Biochemist: The target is a DUF4404 family protein from Lysobacter: MPLSRERLEAELTALEAQLPQIEDGSDRHDVLAAFARVANPVLDQAAPEDYAYAVDRVQAMLAARGLVLEDDGVG

The starting binder is a nanobody: QLQLVESGGGLVQAGGSLRLSCTASGSVRYNGWFRQGPGKEREFVASIILNDGSIYYVDSVKGRFTISRDNAKNTLYLQMNSLKSEDTAVYYCAAVNLSGGLNTLHWGKGTRVTVSS

Structure prediction before any mutation:
Amino acid sequence: MPLSRERLEAELTALEAQLPQIEDGSDRHDVLAAFARVANPVLDQAAPEDYAYAVDRVQAMLAARGLVLEDDGVG
Amino acid sequence: QLQLVESGGGLVQAGGSLRLSCTASGSVRYNGWFRQGPGKEREFVASIILNDGSIYYVDSVKGRFTISRDNAKNTLYLQMNSLKSEDTAVYYCAAVNLSGGLNTLHWGKGTRVTVSS
Repeated sequence: MPLSRERLEAELTALEAQLPQIEDGSDRHDVLAAFARVANPVLDQAAPEDYAYAVDRVQAMLAARGLVLEDDGVG
Repeated sequence: QLQLVESGGGLVQAGGSLRLSCTASGSVRYNGWFRQGPGKEREFVASIILNDGSIYYVDSVKGRFTISRDNAKNTLYLQMNSLKSEDTAVYYCAAVNLSGGLNTLHWGKGTRVTVSS
């Protein structure tokens, strides 16, 4: 059973709270992989109508911290 | 980098039909359509999960819209029939791939659909 929207929001909030600890505990090259291990299970539980929203929220968490995804992120 | 190119939007009378297309530049795990009407939030319309071929629609379009995909062309379609004025929106193609091991959402630029009464 996919998560209700309410429970999905709670899980996303919990992920956001974990991200600073993952940043502090990871080599800078490994932050995305470490975060993906906790984020992907949450994303996999989203209902079909909520999946893109959930992925977008996770991307926004990374962007707010200046973390670079695998596209044009050379700085 | 995954790129999504939409086409097929336009002006159509109520009761009419349009077909939207979206071609992805690489492999995707999820492909879908969203729309944003004037003064509204972007809303889910329809999706295909490529792993098992599952198709989902928002209730308001069920029976009127048909999503499909040509996997050889890496192209997603939305056949929109029996269009209503409330279907007026910018329609966005969405896709998810893995980027650095993380499910990553990509959006097209959108194609405008206007349904006149």

With each chain numbered sequentially, how does this design sit?

Structural biologist: Every structure and effect here is predicted, and none is measured. The nanobody lies against the target's helices. Binder Y30, F34, F44 and Y56 meet target Y51, A52, E49 and P48, respectively, and binder V96 rests on target Y51 and V55.

In the binder's third antigen-binding loop, the G101 backbone hydrogen-bonds to target N40, L102 touches target A36, and N103 hydrogen-bonds to target N40 and Y51. Binder L105 lies against target V55 and D56, with a backbone hydrogen bond to Q59.

Biochemist: Does the nanobody mutant Y30E represent an improvement in binding?

Structural biologist: No, a predicted regression. Binder Y30 rests against target Y51, whereas the glutamate mutant cannot be placed reliably. A charged carboxylate is probably a poor substitute for a broad ring beside another aromatic residue.

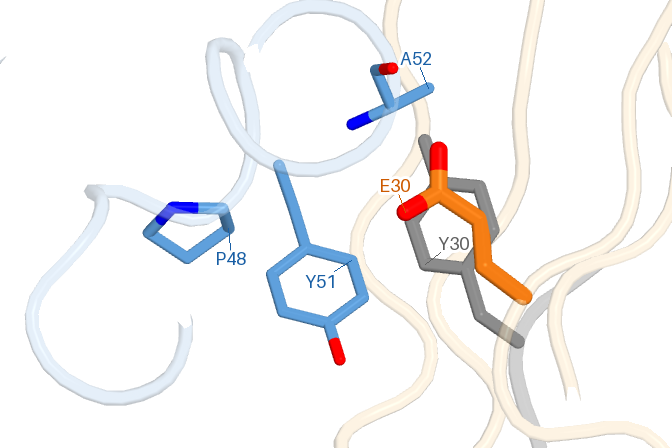
Binder Y30E with target P48, Y51 and A52, showing the old side chain in gray, the new in orange and target residues in blue. The close-ups each come from a single predicted structure, whose polar contacts are dashed; a bond that most other predictions lack is treated as absent in the text.

Biochemist: Assess whether G100L damages binding.

Structural biologist: It doesn't; predicted binding is about the same. Binder G100 only grazes target A33, and leucine only grazes target L32 and L69. The added bulk seems to find little to grip, and the starting design remains the incumbent.

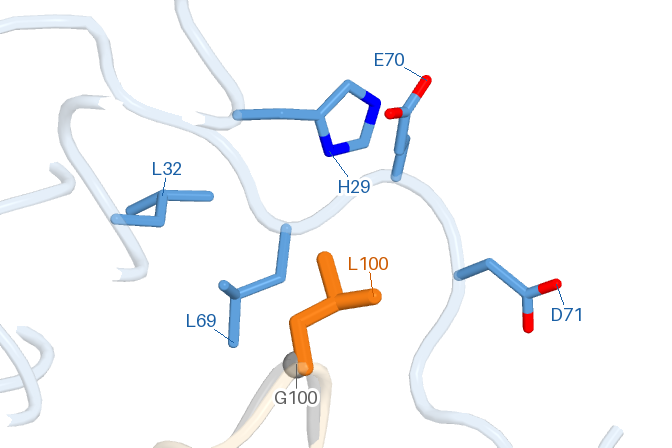
Binder G100L with target H29, L32 and L69.

Biochemist: What is your best estimate: does L105F strengthen, weaken or preserve binding?

Structural biologist: Weakens it, by this prediction. Binder L105 fits against target V55 and D56 while its backbone bonds to Q59. Phenylalanine leaves the binding geometry uncertain, so hydrophobicity alone appears insufficient here.

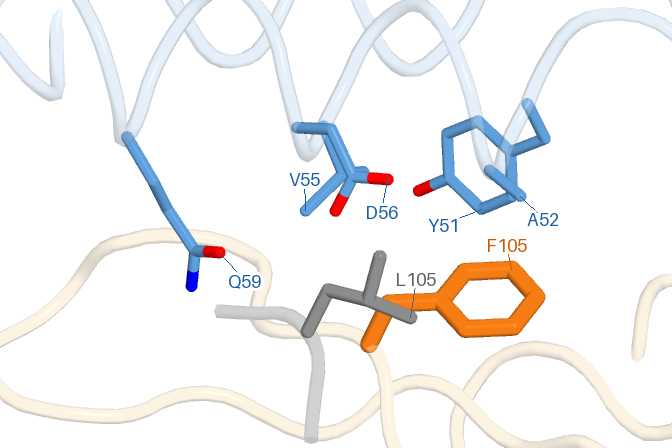
Binder L105F with target V55, D56 and Q59.

Biochemist: Is G100A an improvement?

Structural biologist: No; binding is predicted to be neither better nor worse. Glycine's glancing contact with target A33 gives way to an alanine with no consistent partner. As with leucine, binder position 100 seems to contribute little.

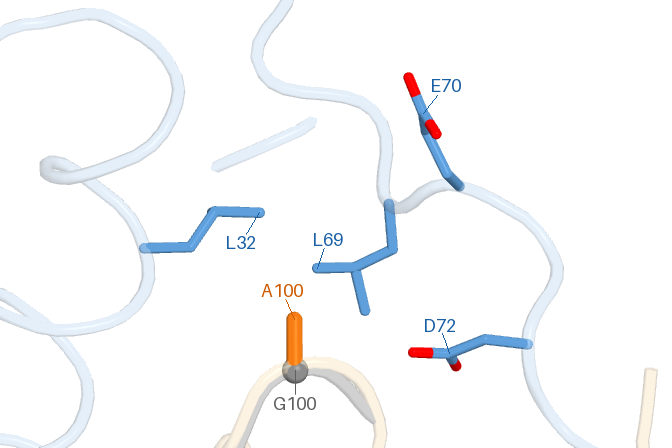
Binder G100A with target L32, L69 and E70.

Biochemist: Does Y30L damage binding?

Structural biologist: It does; predicted binding suffers badly. The ring that meets target Y51 is gone, and no dependable arrangement emerges. Since both leucine and glutamate fall short, I infer that aromatic shape matters beyond simply being uncharged.

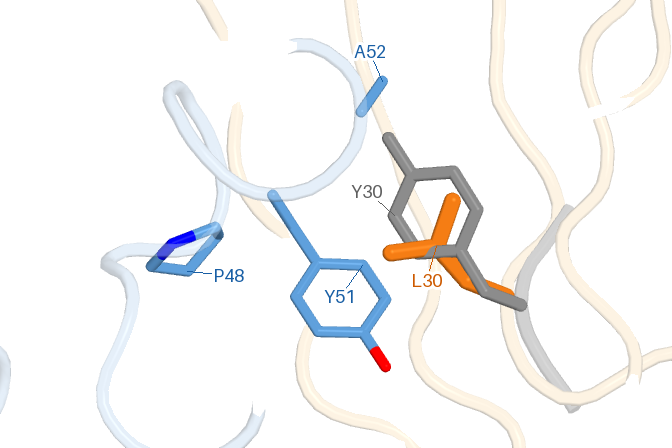
Binder Y30L with target P48, Y51 and A52.

Biochemist: Would L105K strengthen, weaken or preserve binding?

Structural biologist: Weaken it greatly, as modelled. Binder L105 touches target D56, so a salt bridge might seem possible, but the lysine mutant has no trustworthy placement. Leucine's branched, nonpolar fit against target V55 may matter more than a nearby opposite charge.

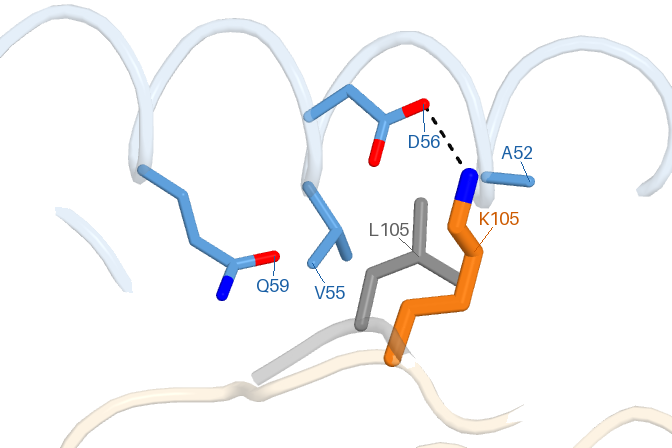
Binder L105K with target V55, D56 and Q59.

Biochemist: Does N103R represent an improvement?

Structural biologist: Yes, a large predicted improvement, and it becomes the incumbent. Asparagine hydrogen-bonds to target N40 and Y51. Arginine keeps the Y51 bond, lies along target N40, L43 and V55, and forms a salt bridge with target D44. Its long stem and charged tip plausibly suit a site with nonpolar surface beside an acid.

Elsewhere, binder F44 gains contact with target P48, while binder G101 loses its bond to target N40 and binder L102 leaves target A36.

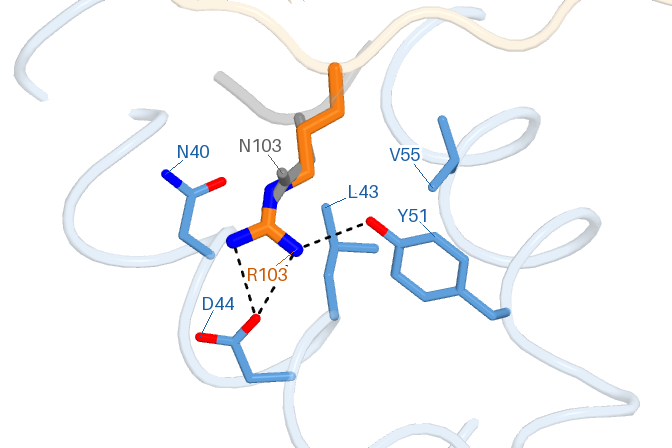
Binder N103R with target N40, L43, D44, Y51 and V55.

Biochemist: With N103R carried forward, assess whether V96L damages binding.

Structural biologist: It does; computed binding falls sharply. Binder V96 nestles against target Y51 and V55, and with leucine the complex is no longer well defined. The space may be too tight for a longer side chain that branches farther out.

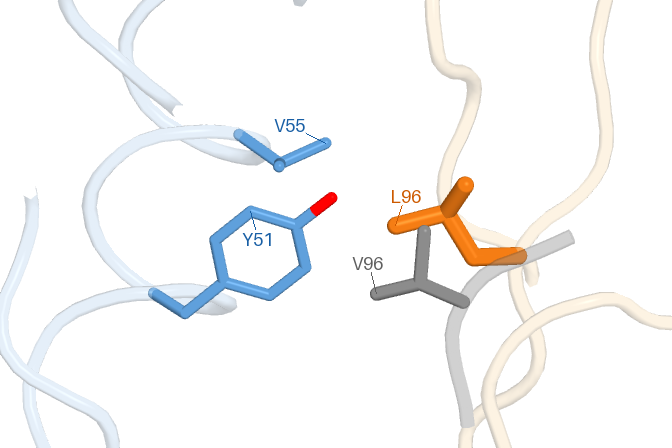
Binder V96L with target Y51 and V55.

Biochemist: Does Y30I strengthen, weaken or preserve binding?

Structural biologist: Weakens it substantially, by this prediction. Isoleucine loses tyrosine's contact with target Y51, finds no lasting substitute, and the nanobody shifts. Binder V96 leaves target V55, binder L102 trades target L32 and L62 for A36 and V58, and binder G101 regains its bond to target N40. The ring may help set the orientation of the whole binder.

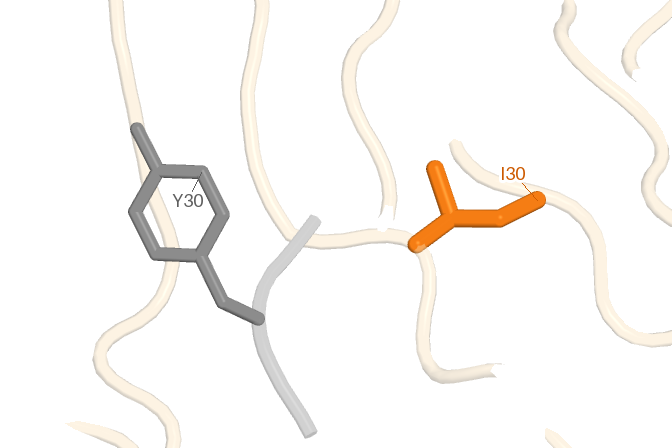
Binder Y30I, with the old binder laid onto the new pose and no target residue close enough to draw.

Biochemist: Is L102K an improvement?

Structural biologist: No, a large predicted regression. In the incumbent, binder L102 sits against target L32 and L62; where the lysine mutant sits is unclear. Burying a charge among leucines is likely to be costly.

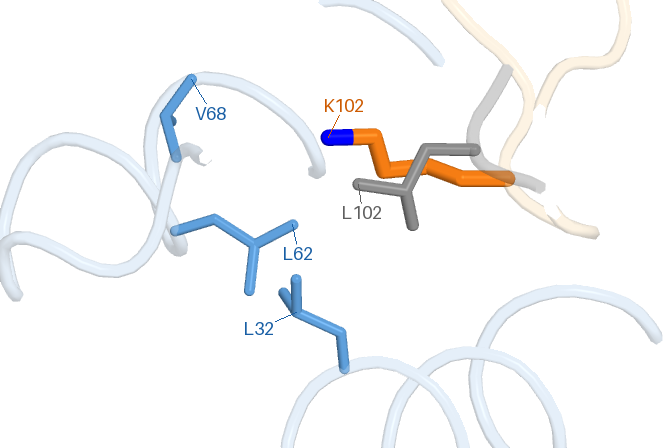
Binder L102K with target L32, L62 and V68.

Biochemist: Does L105F damage binding now that the binder carries R103?

Structural biologist: It does; predicted binding suffers severely. Binder L105 now lies against target A52 and D56, and phenylalanine again yields no convincing arrangement. The rigid ring seems a poor fit in either background.

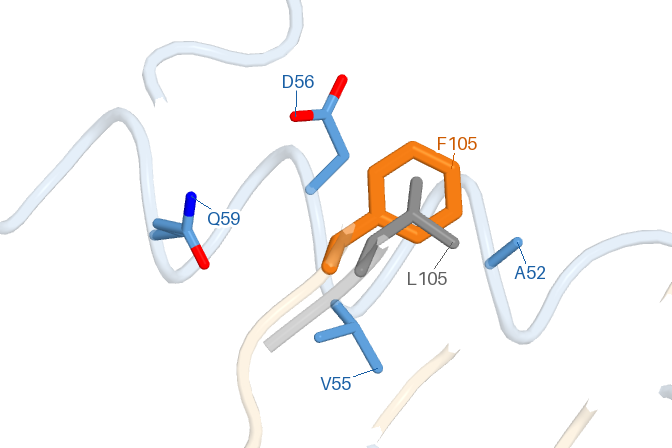
Binder L105F with target A52, V55, D56 and Q59.

Biochemist: Your best estimate for R103K: stronger, weaker or preserved binding?

Structural biologist: Much weaker, as computed. Lysine keeps the salt bridge to target D44 and contact with N40 and L43, and adds a backbone bond to N40. However, it lacks arginine's hydrogen bond to target Y51 and contact with V55.

The nanobody also moves: its S99 bonds to the backbone of target E70, and its G101 and L102 return to target N40 and A36. Positive charge alone appears insufficient; arginine's broad, hydrogen-bonding tip may be what counts.

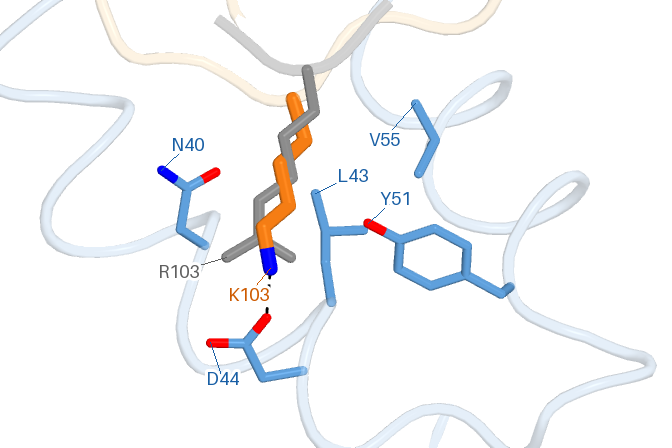
Binder R103K with target N40, L43, D44 and Y51.

Biochemist: Does I49Y represent an improvement?

Structural biologist: Yes, a predicted improvement, and it joins N103R in the incumbent. Binder I49 has no regular partner, whereas tyrosine reaches target Y51. The longer aromatic side chain probably helps by extending a patch that binder Y30 and V96 already occupy.

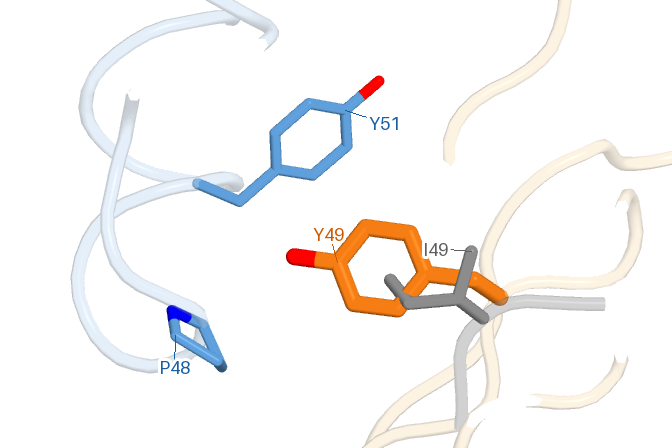
Binder I49Y with target P48 and Y51.

Biochemist: Assess whether Y30W+G101L+L102I damages binding.

Structural biologist: It doesn't; predicted binding improves, and this mutant becomes the incumbent. Binder W30 keeps tyrosine's contact with target Y51 and adds A52. Where binder G101 merely brushes target A36 and N40, leucine settles against target H29, L32 and A33. Binder I102 retains target L32 and L62 and adds V68.

Broader nonpolar packing is a reasonable explanation, but the replacements arrive together, so none can take individual credit.

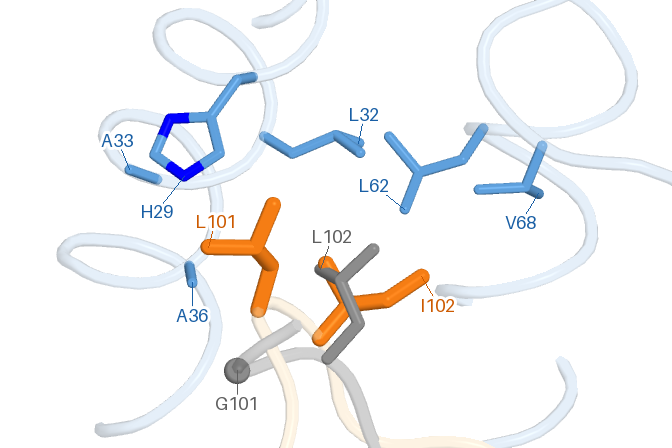
Binder G101L+L102I with target H29, L32, A33, L62 and V68.

Biochemist: From there, does R103S strengthen, weaken or preserve binding?

Structural biologist: Weakens it greatly, by this prediction. Serine only skims target V55, giving up the salt bridge to target D44, the hydrogen bond to Y51 and the packing against N40 and L43. It is presumably too short to span the site.

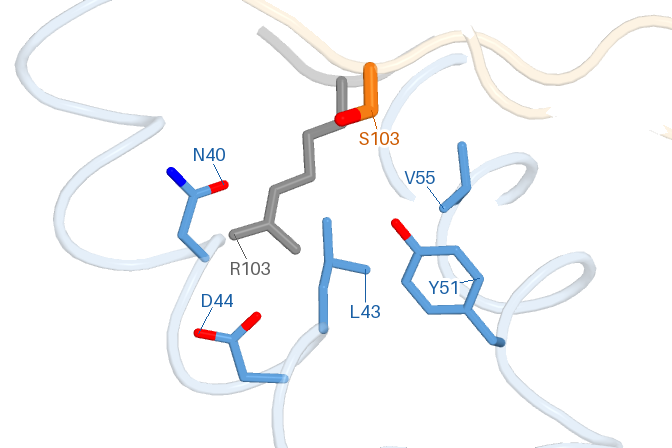
Binder R103S with target N40, D44, Y51 and V55.

Biochemist: Is L105Y an improvement?

Structural biologist: No, a steep predicted regression. Tyrosine keeps leucine's contact with target A52 and the backbone bond to Q59, while exchanging target D56 for V55. That modest change doesn't explain so large a drop, though phenylalanine also fares poorly here.

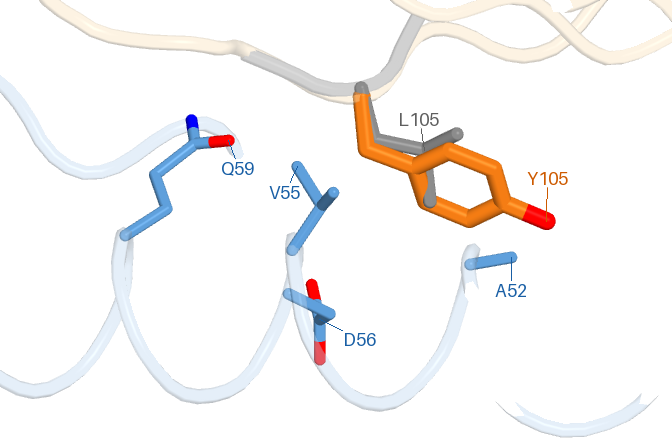
Binder L105Y with target A52, V55, D56 and Q59.

Biochemist: Does R103L damage binding?

Structural biologist: It does; modelled binding suffers heavily. Leucine makes only faint contact with target N40, L43, Y51, V55 and Q59, and cannot supply arginine's salt bridge to D44 or hydrogen bond to Y51. Nonpolar bulk seems no substitute for reach and polar bonding.

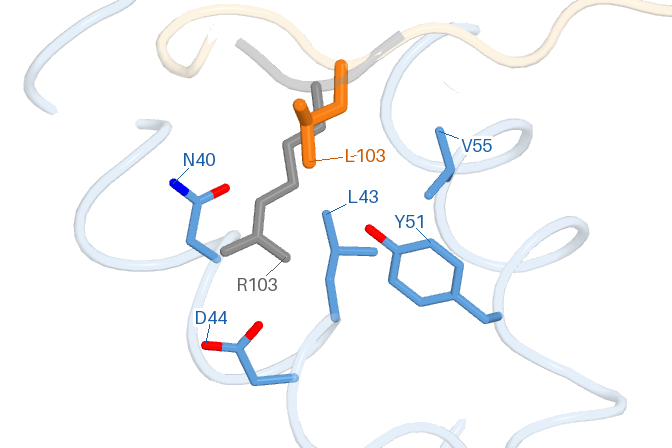
Binder R103L with target N40, L43, D44 and Y51.

Biochemist: Which design comes out best overall?

Structural biologist: The incumbent carrying Y30W+I49Y+G101L+L102I+N103R is predicted to bind far better than the start, with a confidently modelled interface. Its sequence is: QLQLVESGGGLVQAGGSLRLSCTASGSVRWNGWFRQGPGKEREFVASIYLNDGSIYYVDSVKGRFTISRDNAKNTLYLQMNSLKSEDTAVYYCAAVNLSGLIRTLHWGKGTRVTVSS

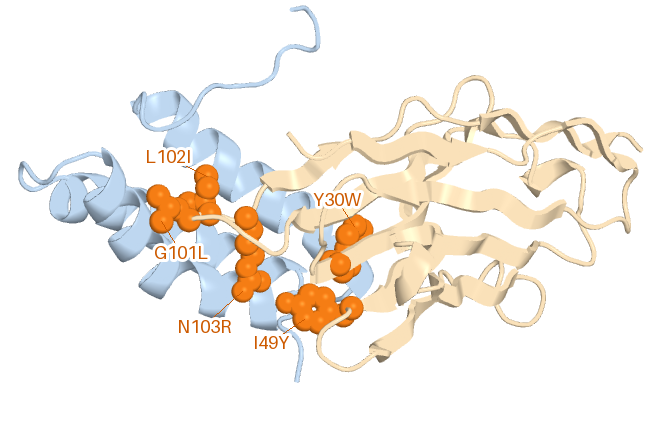
The final complex, with the target pale blue, the binder pale orange and side chains that differ from the start as orange spheres.

Biochemist: What does this target want from a binder?

Structural biologist: The predictions favor arginine at binder position 103, lying along target N40 and L43 while bonding to D44 and Y51. Around target Y51, they favor aromatic residues at binder positions 30 and 49 and a compact valine at 96. Binder F34, F44 and Y56 cover neighboring target P48, E49 and A52, and binder T104 meets target Q59, though no mutant tests these.

They also favor branched nonpolar side chains at binder positions 101 and 102, around target L32, with the caveat that L101 and I102 appear only together with W30. Leucine is preferred at binder position 105, while position 100 accepts glycine, alanine or leucine about equally.

On the binder, they argue against glutamate, leucine or isoleucine at 30, leucine at 96, lysine at 102 or 105, phenylalanine or tyrosine at 105, and giving up R103, even for lysine.